# Designing a minibinder against an ABC-type transport auxiliary lipoprotein component

The target is an ABC-type transport auxiliary lipoprotein component domain-containing protein from unclassified Candidatus Omnitrophota.

Target sequence: MCCLLSGCGYTTRPGLASYLRTVHVKPFVNTIDLTQLTTATNRFPIYRHGMETEVTKAVLNRFQFTGLLRPAGAEKADCRLEGELVQFRRDALRYDADQQVEEWRLSVVVNVRFYDLHVTSETPAWEEGSLTGDTTYFERGSKAESESTALDRAIQDLARRIVERVVENW

Starting binder: QYYPYYNFPFPVENPDDYPFYTQMFDSMIDDGFVPEDYDVENMTKEDFEELYQKYKEWIQKQQQQ

Folding the sequences together gives this model.
């Protein structure tokens, strides 16, 4: 049974403190650029332009969609979320008979810091390293899709995990 | 909760992106990166994106101090 919205200012869900209503999301910054061009192609990203901005957009859209914490400006927010993009990986999962990659995994990795601004703005209430959103996609065949489409899905998975982590640990 | 509502003069092609533009510009003002009376009247989408990239760089410099 849903709580009456007219008489109740919060949900009955555990894990989210009743006094936290709004969140300010700082732009995610990209920390990958410093390592990309001098390394073999196995572990470093090929597709990194603008990904940190897409992460910021996805997180904001996820907060807006779920409604548990509403995006707000820095001065009025109850809490602040900061983070940086630290890794983008594409790993081969499966090879075909000709030793060509058949299926890939994409992983988007961030560090995240969360501040309860009712307590302090100087020290995070918590932080999470290597928080990862990922997906798989096929290179060829009837189920094939572009890396760009798969990346969108990995970023949405990441945004979901970020928002879940924020509301999980109150 | 009334605060300045920004009417950007460029079209936001995907409406799902509107919270991004509003919140990032509001964040720029709150952080002191741009003044409260910064003129958005003739801002193109490209102008906003250039400003936003500079804002991200500015944040990184502040974190180094």
């Amino acid at each position: 049974m849903c709580c009456l919205l007219s008489g109740c200012g919060y949900t009955t869900r555990p894990g989210l403190a009743s006094y936290l209503r709004t969140v300010h999301v700082k732009p995610f910054v990209n920390t990958i650029d410093l390592t990309q061009l001098t390394t073999a192609t196995n572990r470093f990203p090929i597709y990194r332009h603008g990904m940190e901005t897409e992460v910021t957009k996805a997180v904001l859209n996820r907060f807006q969609f779920t409604g548990l914490l509403r995006p707000a400006g820095a001065e009025k927010a109850d809490c602040r979320l900061e983070g940086e993009l630290v890794q983008f990986r594409r790993d081969a999962l499966r090879y075909d008979a000709d030793q060509q990659v058949e299926e890939w995994r994409l992983s988007v990795v961030v560090n995240v810091r969360f501040y309860d601004l009712h307590v302090t703005s100087e020290t995070p209430a918590w932080e999470e390293g290597s928080l990862t959103g990922d997906t798989t996609y096929f290179e060829r065949g009837s189920k094939a899709e572009s890396e760009s489409t798969a990346l969108d899905r990995a970023i949405q998975d990441l945004a979901r995990r970020i928002v879940e982590r924020v509301v999980e640990n109150w | 909760q009334y605060y300045p509502y920004y009417n950007f003069p460029f079209p936001v092609e995907n409406p799902d992106d509107y919270p991004f533009y509003t919140q990032m510009f509001d964040s720029m003002i709150d952080d002191g990166f741009v003044p409260e009376d910064y003129d958005v009247e003739n801002m193109t989408k490209e102008d906003f994106e250039e400003l936003y990239q500079k804002y991200k760089e500015w944040i990184q410099k502040q974190q180094q101090q």

All structures and outcomes here are computed predictions, and none has been confirmed by experiment.

## Candidate 1

With p.Asp16His and p.Gln23Asp, the binder is predicted to hold the target less firmly. In the parent, both sit in the first helix: Asp16's backbone hydrogen-bonds to target Asn61, while Gln23 rests against target Leu60 and Pro71 and bonds to the Ala72 backbone. Aspartate may be too short for that job, but the candidate has no reliable pose to inspect. Neither replacement is kept.

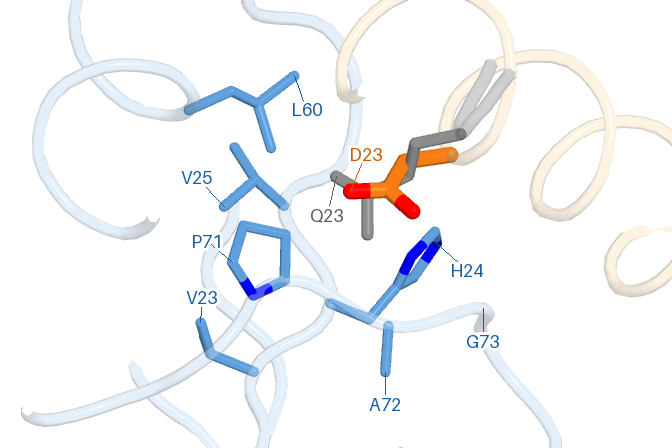
The site of p.Gln23Asp, with the old side chain in gray, the new in orange, and target residues including Leu60, Pro71 and Ala72 in blue. These views use one predicted model apiece and draw its polar contacts as dashes; the text counts only contacts that most of the models share.

## Candidate 2

Relative to the parent, p.Lys45Glu makes the predicted interaction neither stronger nor weaker. This second-helix position has no lasting target contact with either charge, which probably explains the indifference. A few first-helix contacts shift, and the parent stays.

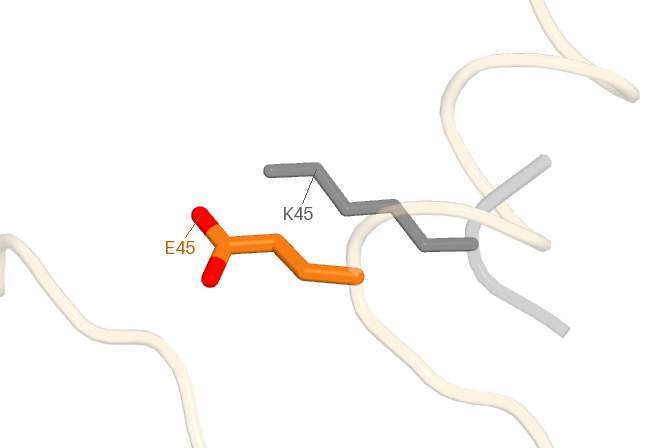
The site of p.Lys45Glu, with no target residue near enough to draw.

## Candidate 3

If p.Gln23Glu is applied, predicted binding goes up. Glutamate keeps glutamine's length and its packing against target Leu60 and Pro71, but gives up the hydrogen bond to Ala72, so the contacts do not explain the gain. This becomes the parent.

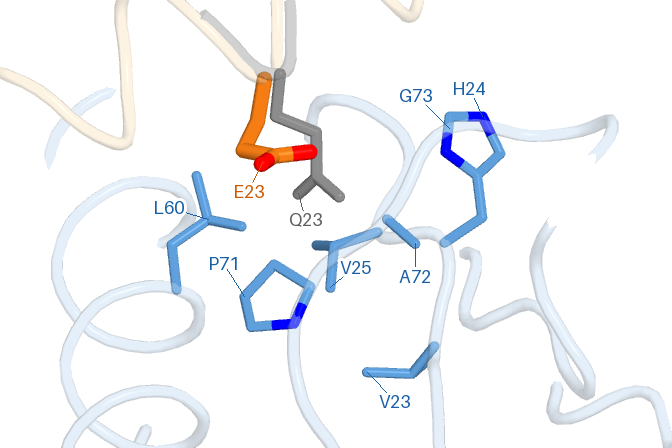
The site of p.Gln23Glu, beside target His24, Leu60, Pro71 and Ala72.

## Candidate 4

With p.Ser27Ile and p.Lys56Leu, the modelled hold is far weaker, and no dependable pose emerges. The parent's Ser27 hydrogen-bonds to target His24, while its Lys56 lies against target Val29, forms a salt bridge with Glu52 and bonds to Thr53. Hydrocarbon side chains can supply none of those polar links, a likely reason for the loss. Both are dropped.

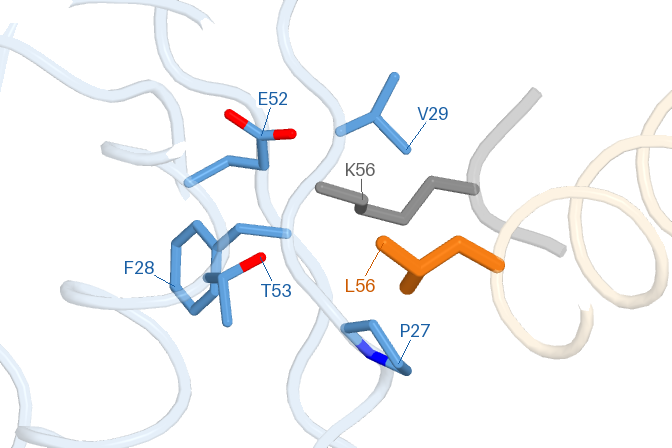
The site of p.Lys56Leu, near target Val29, Glu52 and Thr53.

## Candidate 5

Against the parent, p.Asp17Tyr with p.Tyr52Gln makes the predicted interaction much weaker, and the binder's placement becomes uncertain. The first removes the charge that pairs with target Lys57; the second removes a ring lying on target Pro27 and Thr53. Either could be responsible, and neither is kept.

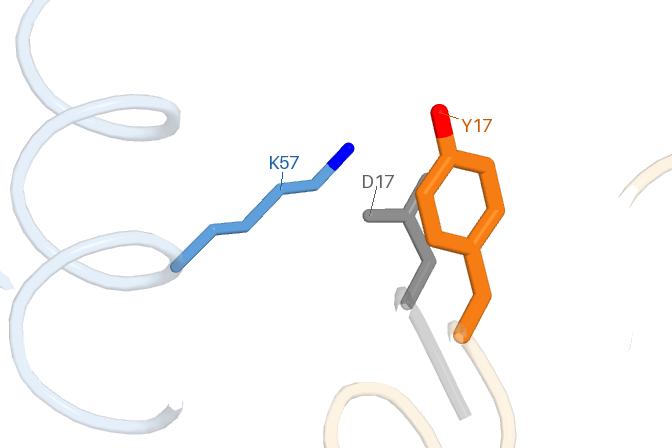
The p.Asp17Tyr replacement, overlaid on the parent's pose beside target Lys57.

## Candidate 6

If p.Glu23Asp is applied, predicted binding falls sharply, with no convincing pose. The charge is unchanged and the side chain is just one methylene shorter, so reach toward target Leu60 and Pro71 appears to matter. That also fits the first candidate. Glu23 stays.

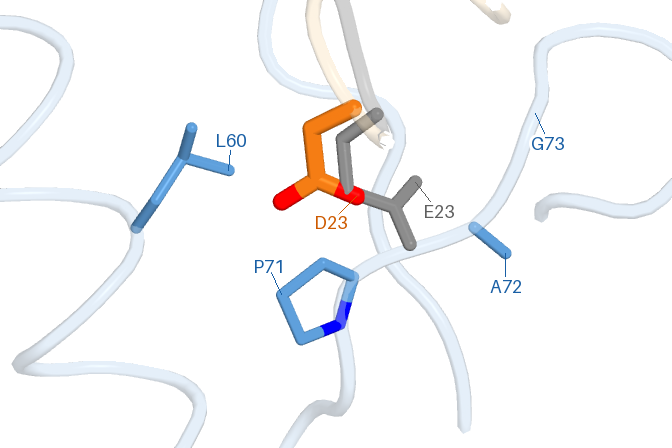
The p.Glu23Asp replacement, overlaid on the parent's pose near target Leu60 and Pro71.

## Candidate 7

Carrying p.Glu23Lys and p.Asp31Tyr, the binder is expected to grip far less firmly, and it finds no reliable position. Lysine reverses the charge beside target Leu60 and Pro71, while tyrosine cannot preserve Asp31's salt bridge to target Lys26. Losing two acids near that lysine plausibly hurts, and the pair is discarded.

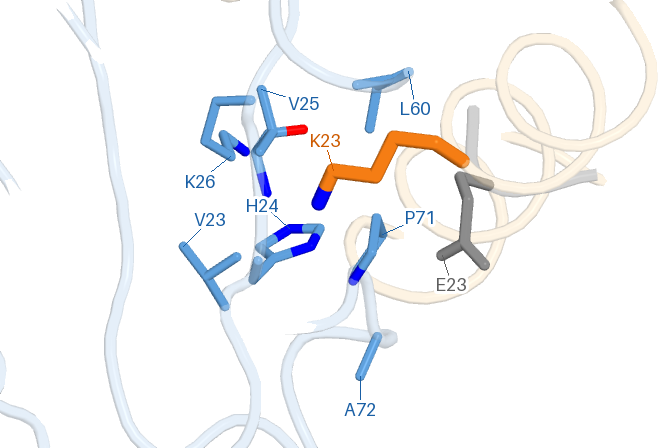
The p.Glu23Lys replacement, overlaid on the parent's pose near target His24, Lys26 and Leu60.

## Candidate 8

Compared with the parent, p.Asp30Val plus p.Tyr52Leu greatly weakens the predicted interaction, leaving the pose unresolved. Valine relieves Asp30's closeness to the like-charged target Glu75, but its side chain cannot hydrogen-bond to the Ala74 backbone. Leucine offers target Pro27 and Thr53 no flat ring. Their effects cannot be separated, and the parent stands.

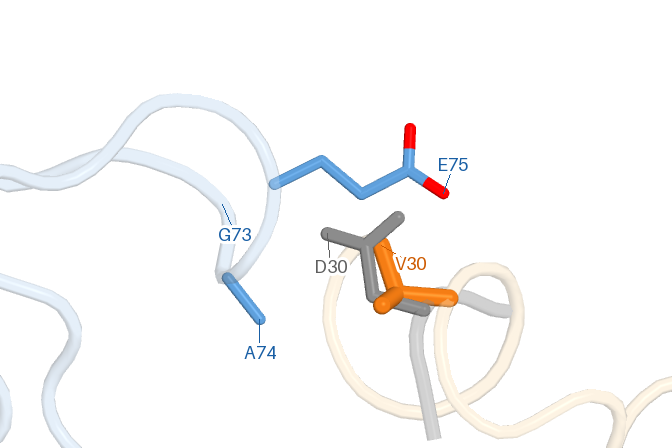
The p.Asp30Val replacement, overlaid on the parent's pose by target Gly73, Ala74 and Glu75.

## Candidate 9

With p.Pro11Glu and p.Ile59Leu applied, computed binding goes up. Loop position 11 has no persistent target contact before or after, and Leu59 covers target Pro27 and Val29 as isoleucine did. Elsewhere, binder Tyr3 gains contact with target Ala72, and Glu23 trades target Pro71 for a hydrogen bond to His24, while Ser27 and Asp30 each lose a bond. Leucine may suit the second helix better, but neither replacement can be credited alone. Both enter the parent.

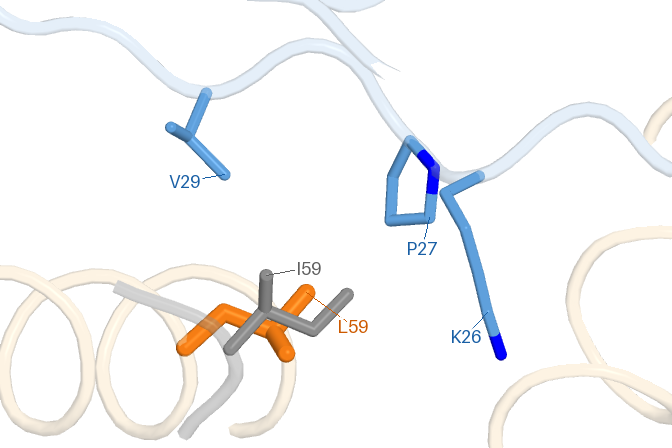
The site of p.Ile59Leu, against target Lys26, Pro27 and Val29.

## Candidate 10

With p.Tyr3Trp and p.Pro19Val, the predicted hold is far looser. Tyr3, in the binder's N-terminal loop, lies along target Pro71, Ala72 and Gly73 and bonds to the Pro71 backbone; tryptophan keeps none of this, perhaps because its larger ring fits poorly. Position 19 moves from target Gln64 to Pro71, and binder Asp30 loses a salt bridge to target Lys26. Neither is retained.

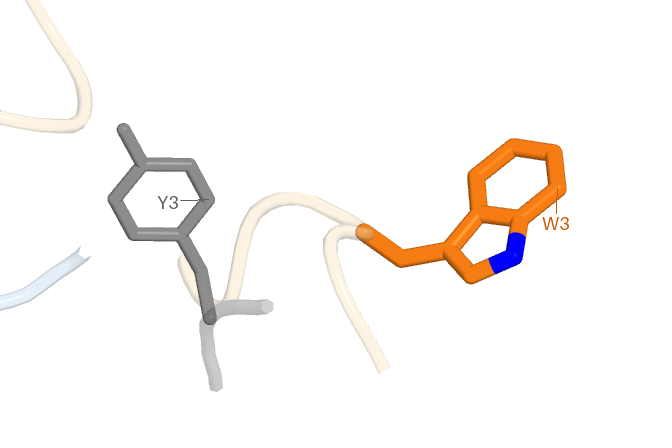
The site of p.Tyr3Trp, with the parent overlaid on the new pose and no target residue near enough to draw.

## Candidate 11

Relative to the parent, p.Phe20Leu with p.Asp30Ile makes the modelled interaction much weaker, with no trustworthy pose. Phe20 spans Thr53, Thr56, Lys57 and Leu60 on the target's helix, a patch leucine may be too small to cover. Isoleucine also removes the charge that pairs Asp30 with target Lys26. Both are set aside.

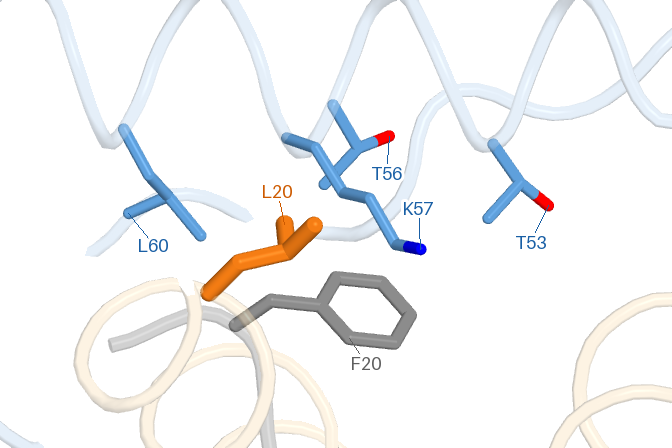
The p.Phe20Leu replacement, overlaid on the parent's pose against target Thr53, Thr56, Lys57 and Leu60.

## Candidate 12

If p.Gln60Lys and p.Gln63Arg are introduced, predicted binding rises. Near the end of the second helix, Lys60 preserves glutamine's bond to the target's Asn30 backbone and adds packing on Val29 and Thr31. Where Gln63 only grazed the target, arginine bonds to the Pro27 and Gly83 backbones and forms a salt bridge with Glu84, despite the like charge of nearby Arg113. Both longer side chains may contribute, and both are carried forward.

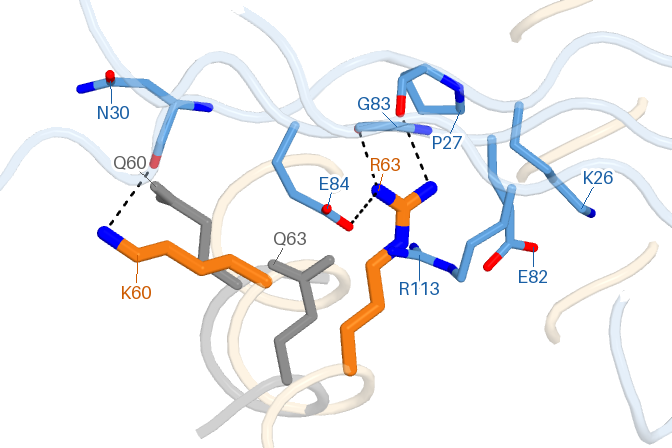
The sites of p.Gln63Arg and p.Gln60Lys, near target Pro27, Asn30, Gly83, Glu84 and Arg113.

## Candidate 13

With p.Asp16Val and p.Leu59Gln, the binder is predicted to hold far less firmly. Position 16 exchanges a glancing contact with target Asn61 for a backbone bond to Gln64. Polar Gln59 only brushes target Pro27 and Val29, a hydrophobic surface leucine covered. Binder Tyr2 also loses its packing on target Thr22, Arg70 and Ala72. These losses probably outweigh new contacts made by binder Glu23, and the parent remains.

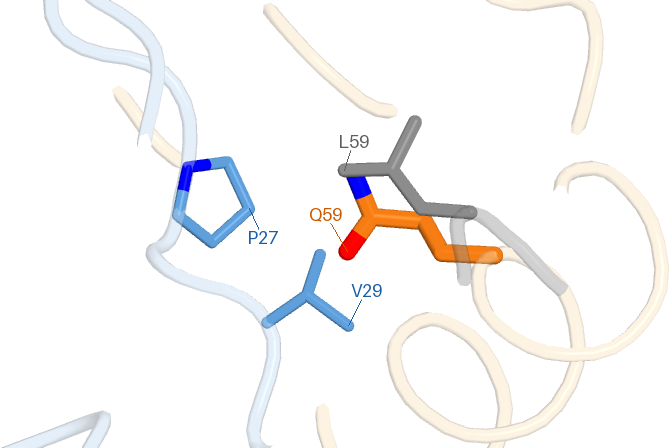
The site of p.Leu59Gln, beside target Pro27 and Val29.

## Candidate 14

Next to the parent, p.Phe20Tyr with p.Lys60Asn makes the computed interaction far weaker. Tyrosine keeps target Thr53 and Lys57 but leaves Thr56 and Leu60, suggesting that its hydroxyl is poorly accommodated. The shorter Asn60 keeps target Val29 but loses Thr31 and the Asn30 bond, and binder Arg63 releases target Pro27. Neither is adopted.

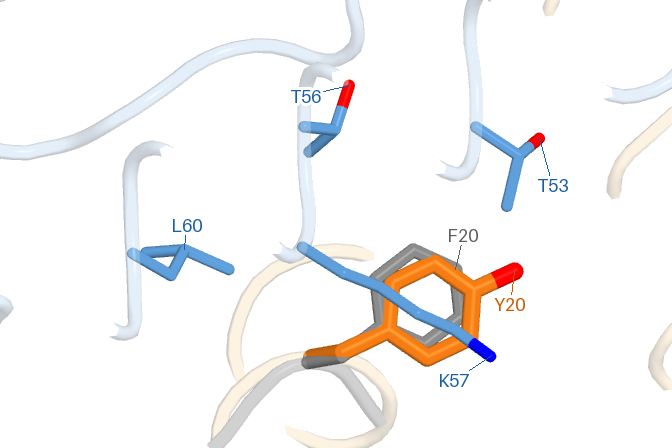
The site of p.Phe20Tyr, facing target Thr53, Thr56, Lys57 and Leu60.

## Candidate 15

If p.Pro19Ile is applied, predicted binding stays about flat. Isoleucine touches target Pro71 instead of Gln64, apparently an even trade, and binder Tyr2 loses its packing on target Arg70. This tolerance hints that tryptophan was the costlier change in candidate 10, though valine is never tested alone. Pro19 stays.

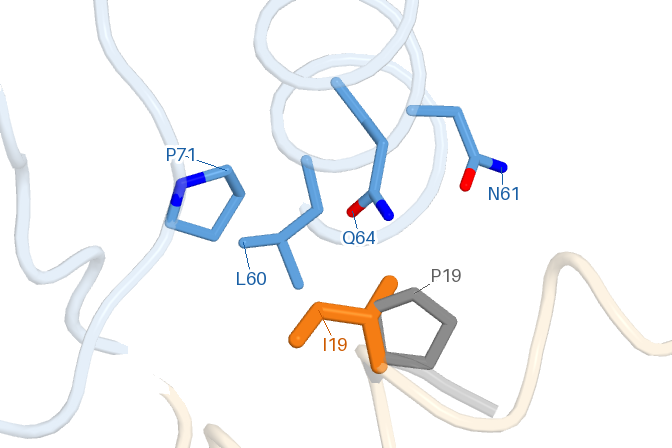
The site of p.Pro19Ile, near target Leu60, Asn61, Gln64 and Pro71.

## Candidate 16

With p.Gln1Asn and p.Pro19Ile, the binder is expected to hold about as firmly as before. Ile19 again switches from target Gln64 to Pro71. Gln1 has no stable partner, and asparagine only skims target Lys76, seemingly too little to matter. The parent is unchanged.

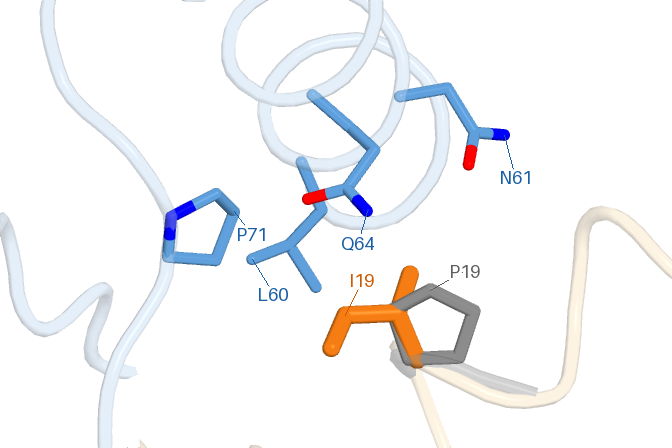
The p.Pro19Ile side chain among target Leu60, Asn61, Gln64 and Pro71.

## Candidate 17

Relative to the parent, p.Glu23Ala with p.Ser27Asp weakens the predicted interaction severely, and no credible pose remains. Alanine cannot reproduce Glu23's bonds to target His24 and the Val25 backbone, and offers little to Leu60. Aspartate might in principle pair with target Lys26, Ser27's current hydrogen-bond partner, but any such benefit does not rescue the candidate. Both are dropped.

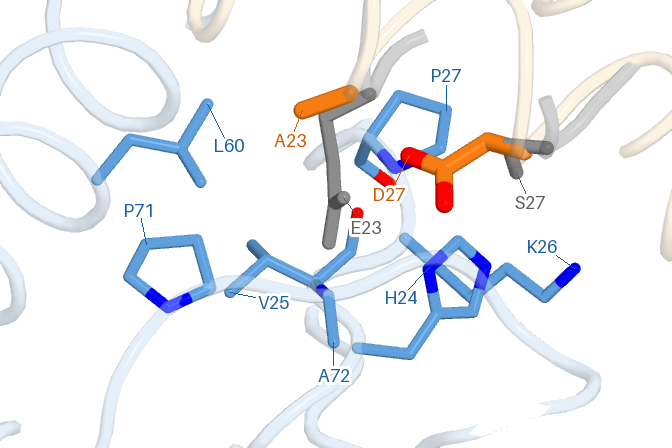
The p.Glu23Ala and p.Ser27Asp replacements, overlaid on the parent's pose near target His24, Val25, Lys26 and Leu60.

## Candidate 18

If p.Glu23Gln and p.Leu59Ile restore the starting residues, predicted binding goes down. Gln23 keeps glutamate's contacts and even adds a bond to target Ala72, while Ile59 still covers target Pro27 and Val29. Farther along, binder Lys60 loses target Thr31 and Arg63 loses its bond to Pro27. The local contacts do not explain the drop, though it agrees with candidates 3 and 9. The parent stands.

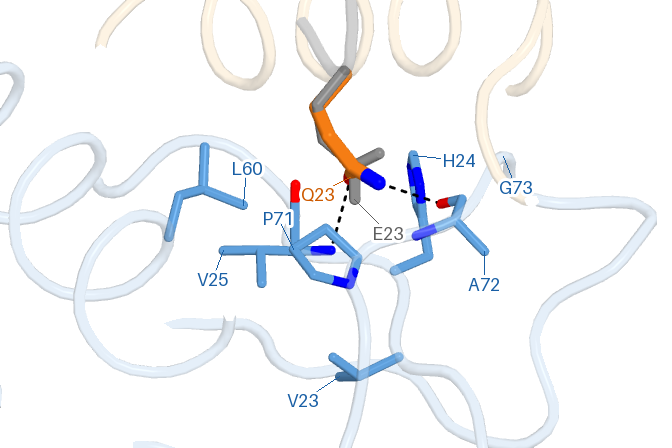
The site of p.Glu23Gln, beside target His24, Val25, Leu60 and Ala72.

## Candidate 19

With p.Phe20Tyr and p.Glu23Met, the modelled hold is far weaker. Tyr20 again loses target Thr56 and Leu60, and binder Arg63 again releases target Pro27. Methionine lies against target His24, Leu60, Pro71 and Ala72 but makes neither of glutamate's hydrogen bonds, and binder Ser27 switches from target Lys26 to His24. The extra hydrophobic contact apparently cannot offset these losses, and neither replacement is kept.

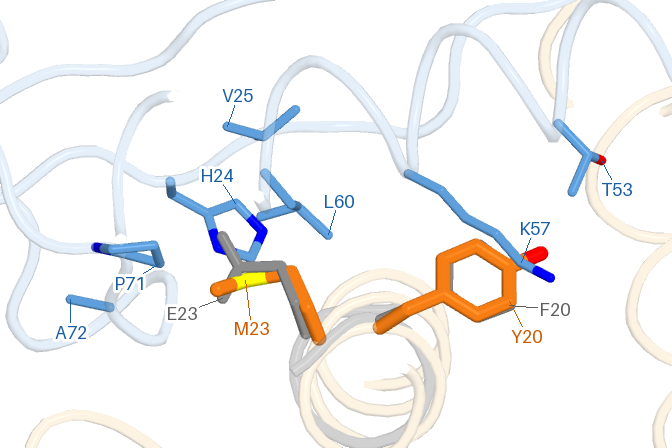
The sites of p.Glu23Met and p.Phe20Tyr, near target His24, Val25, Thr53, Lys57 and Leu60.

## What this target wants from a binder

The best design is candidate 12, carrying p.Pro11Glu, p.Gln23Glu, p.Ile59Leu, p.Gln60Lys and p.Gln63Arg. Its interface is modelled with confidence, and it is predicted to bind far better than the starting design.

Final binder: QYYPYYNFPFEVENPDDYPFYTEMFDSMIDDGFVPEDYDVENMTKEDFEELYQKYKEWLKKQRQQ

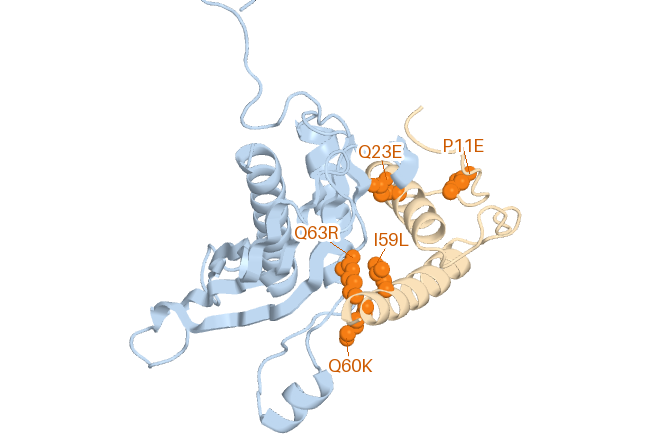
The final complex, with the target in pale blue, the binder in pale orange and side chains that differ from the start as orange spheres.

The predictions favor a hydrophobic center: binder Phe20 against the target's helix from Thr53 to Leu60, and Met24, Tyr52, Tyr55 and Leu59 around target Pro27. The binder's Tyr2 and Tyr3 extend the interface along the target loop from Arg70 to Gly73.

The clearest preference is glutamate at binder position 23, long enough to lie on target Leu60 while bonding to His24 and Val25. Around it, the favored design matches charges, with Asp17 facing target Lys57, and Asp30 and Asp31 joining the small, polar Ser27 at target Lys26. The second helix uses long basic side chains: Lys56 for target Glu52, Lys60 for the Val29 to Thr31 loop, and Arg63 for Glu84.

The predictions argue against shortening position 23. Less certainly, because these changes come in pairs, they disfavor leucine or tyrosine at binder position 20, tryptophan at 3, losing the ring at 52, a polar residue at 59, and hydrophobic replacements for salt-bridge partners. Binder positions 1, 19 and 45 tolerate the replacements that can be judged there but show no predicted gain.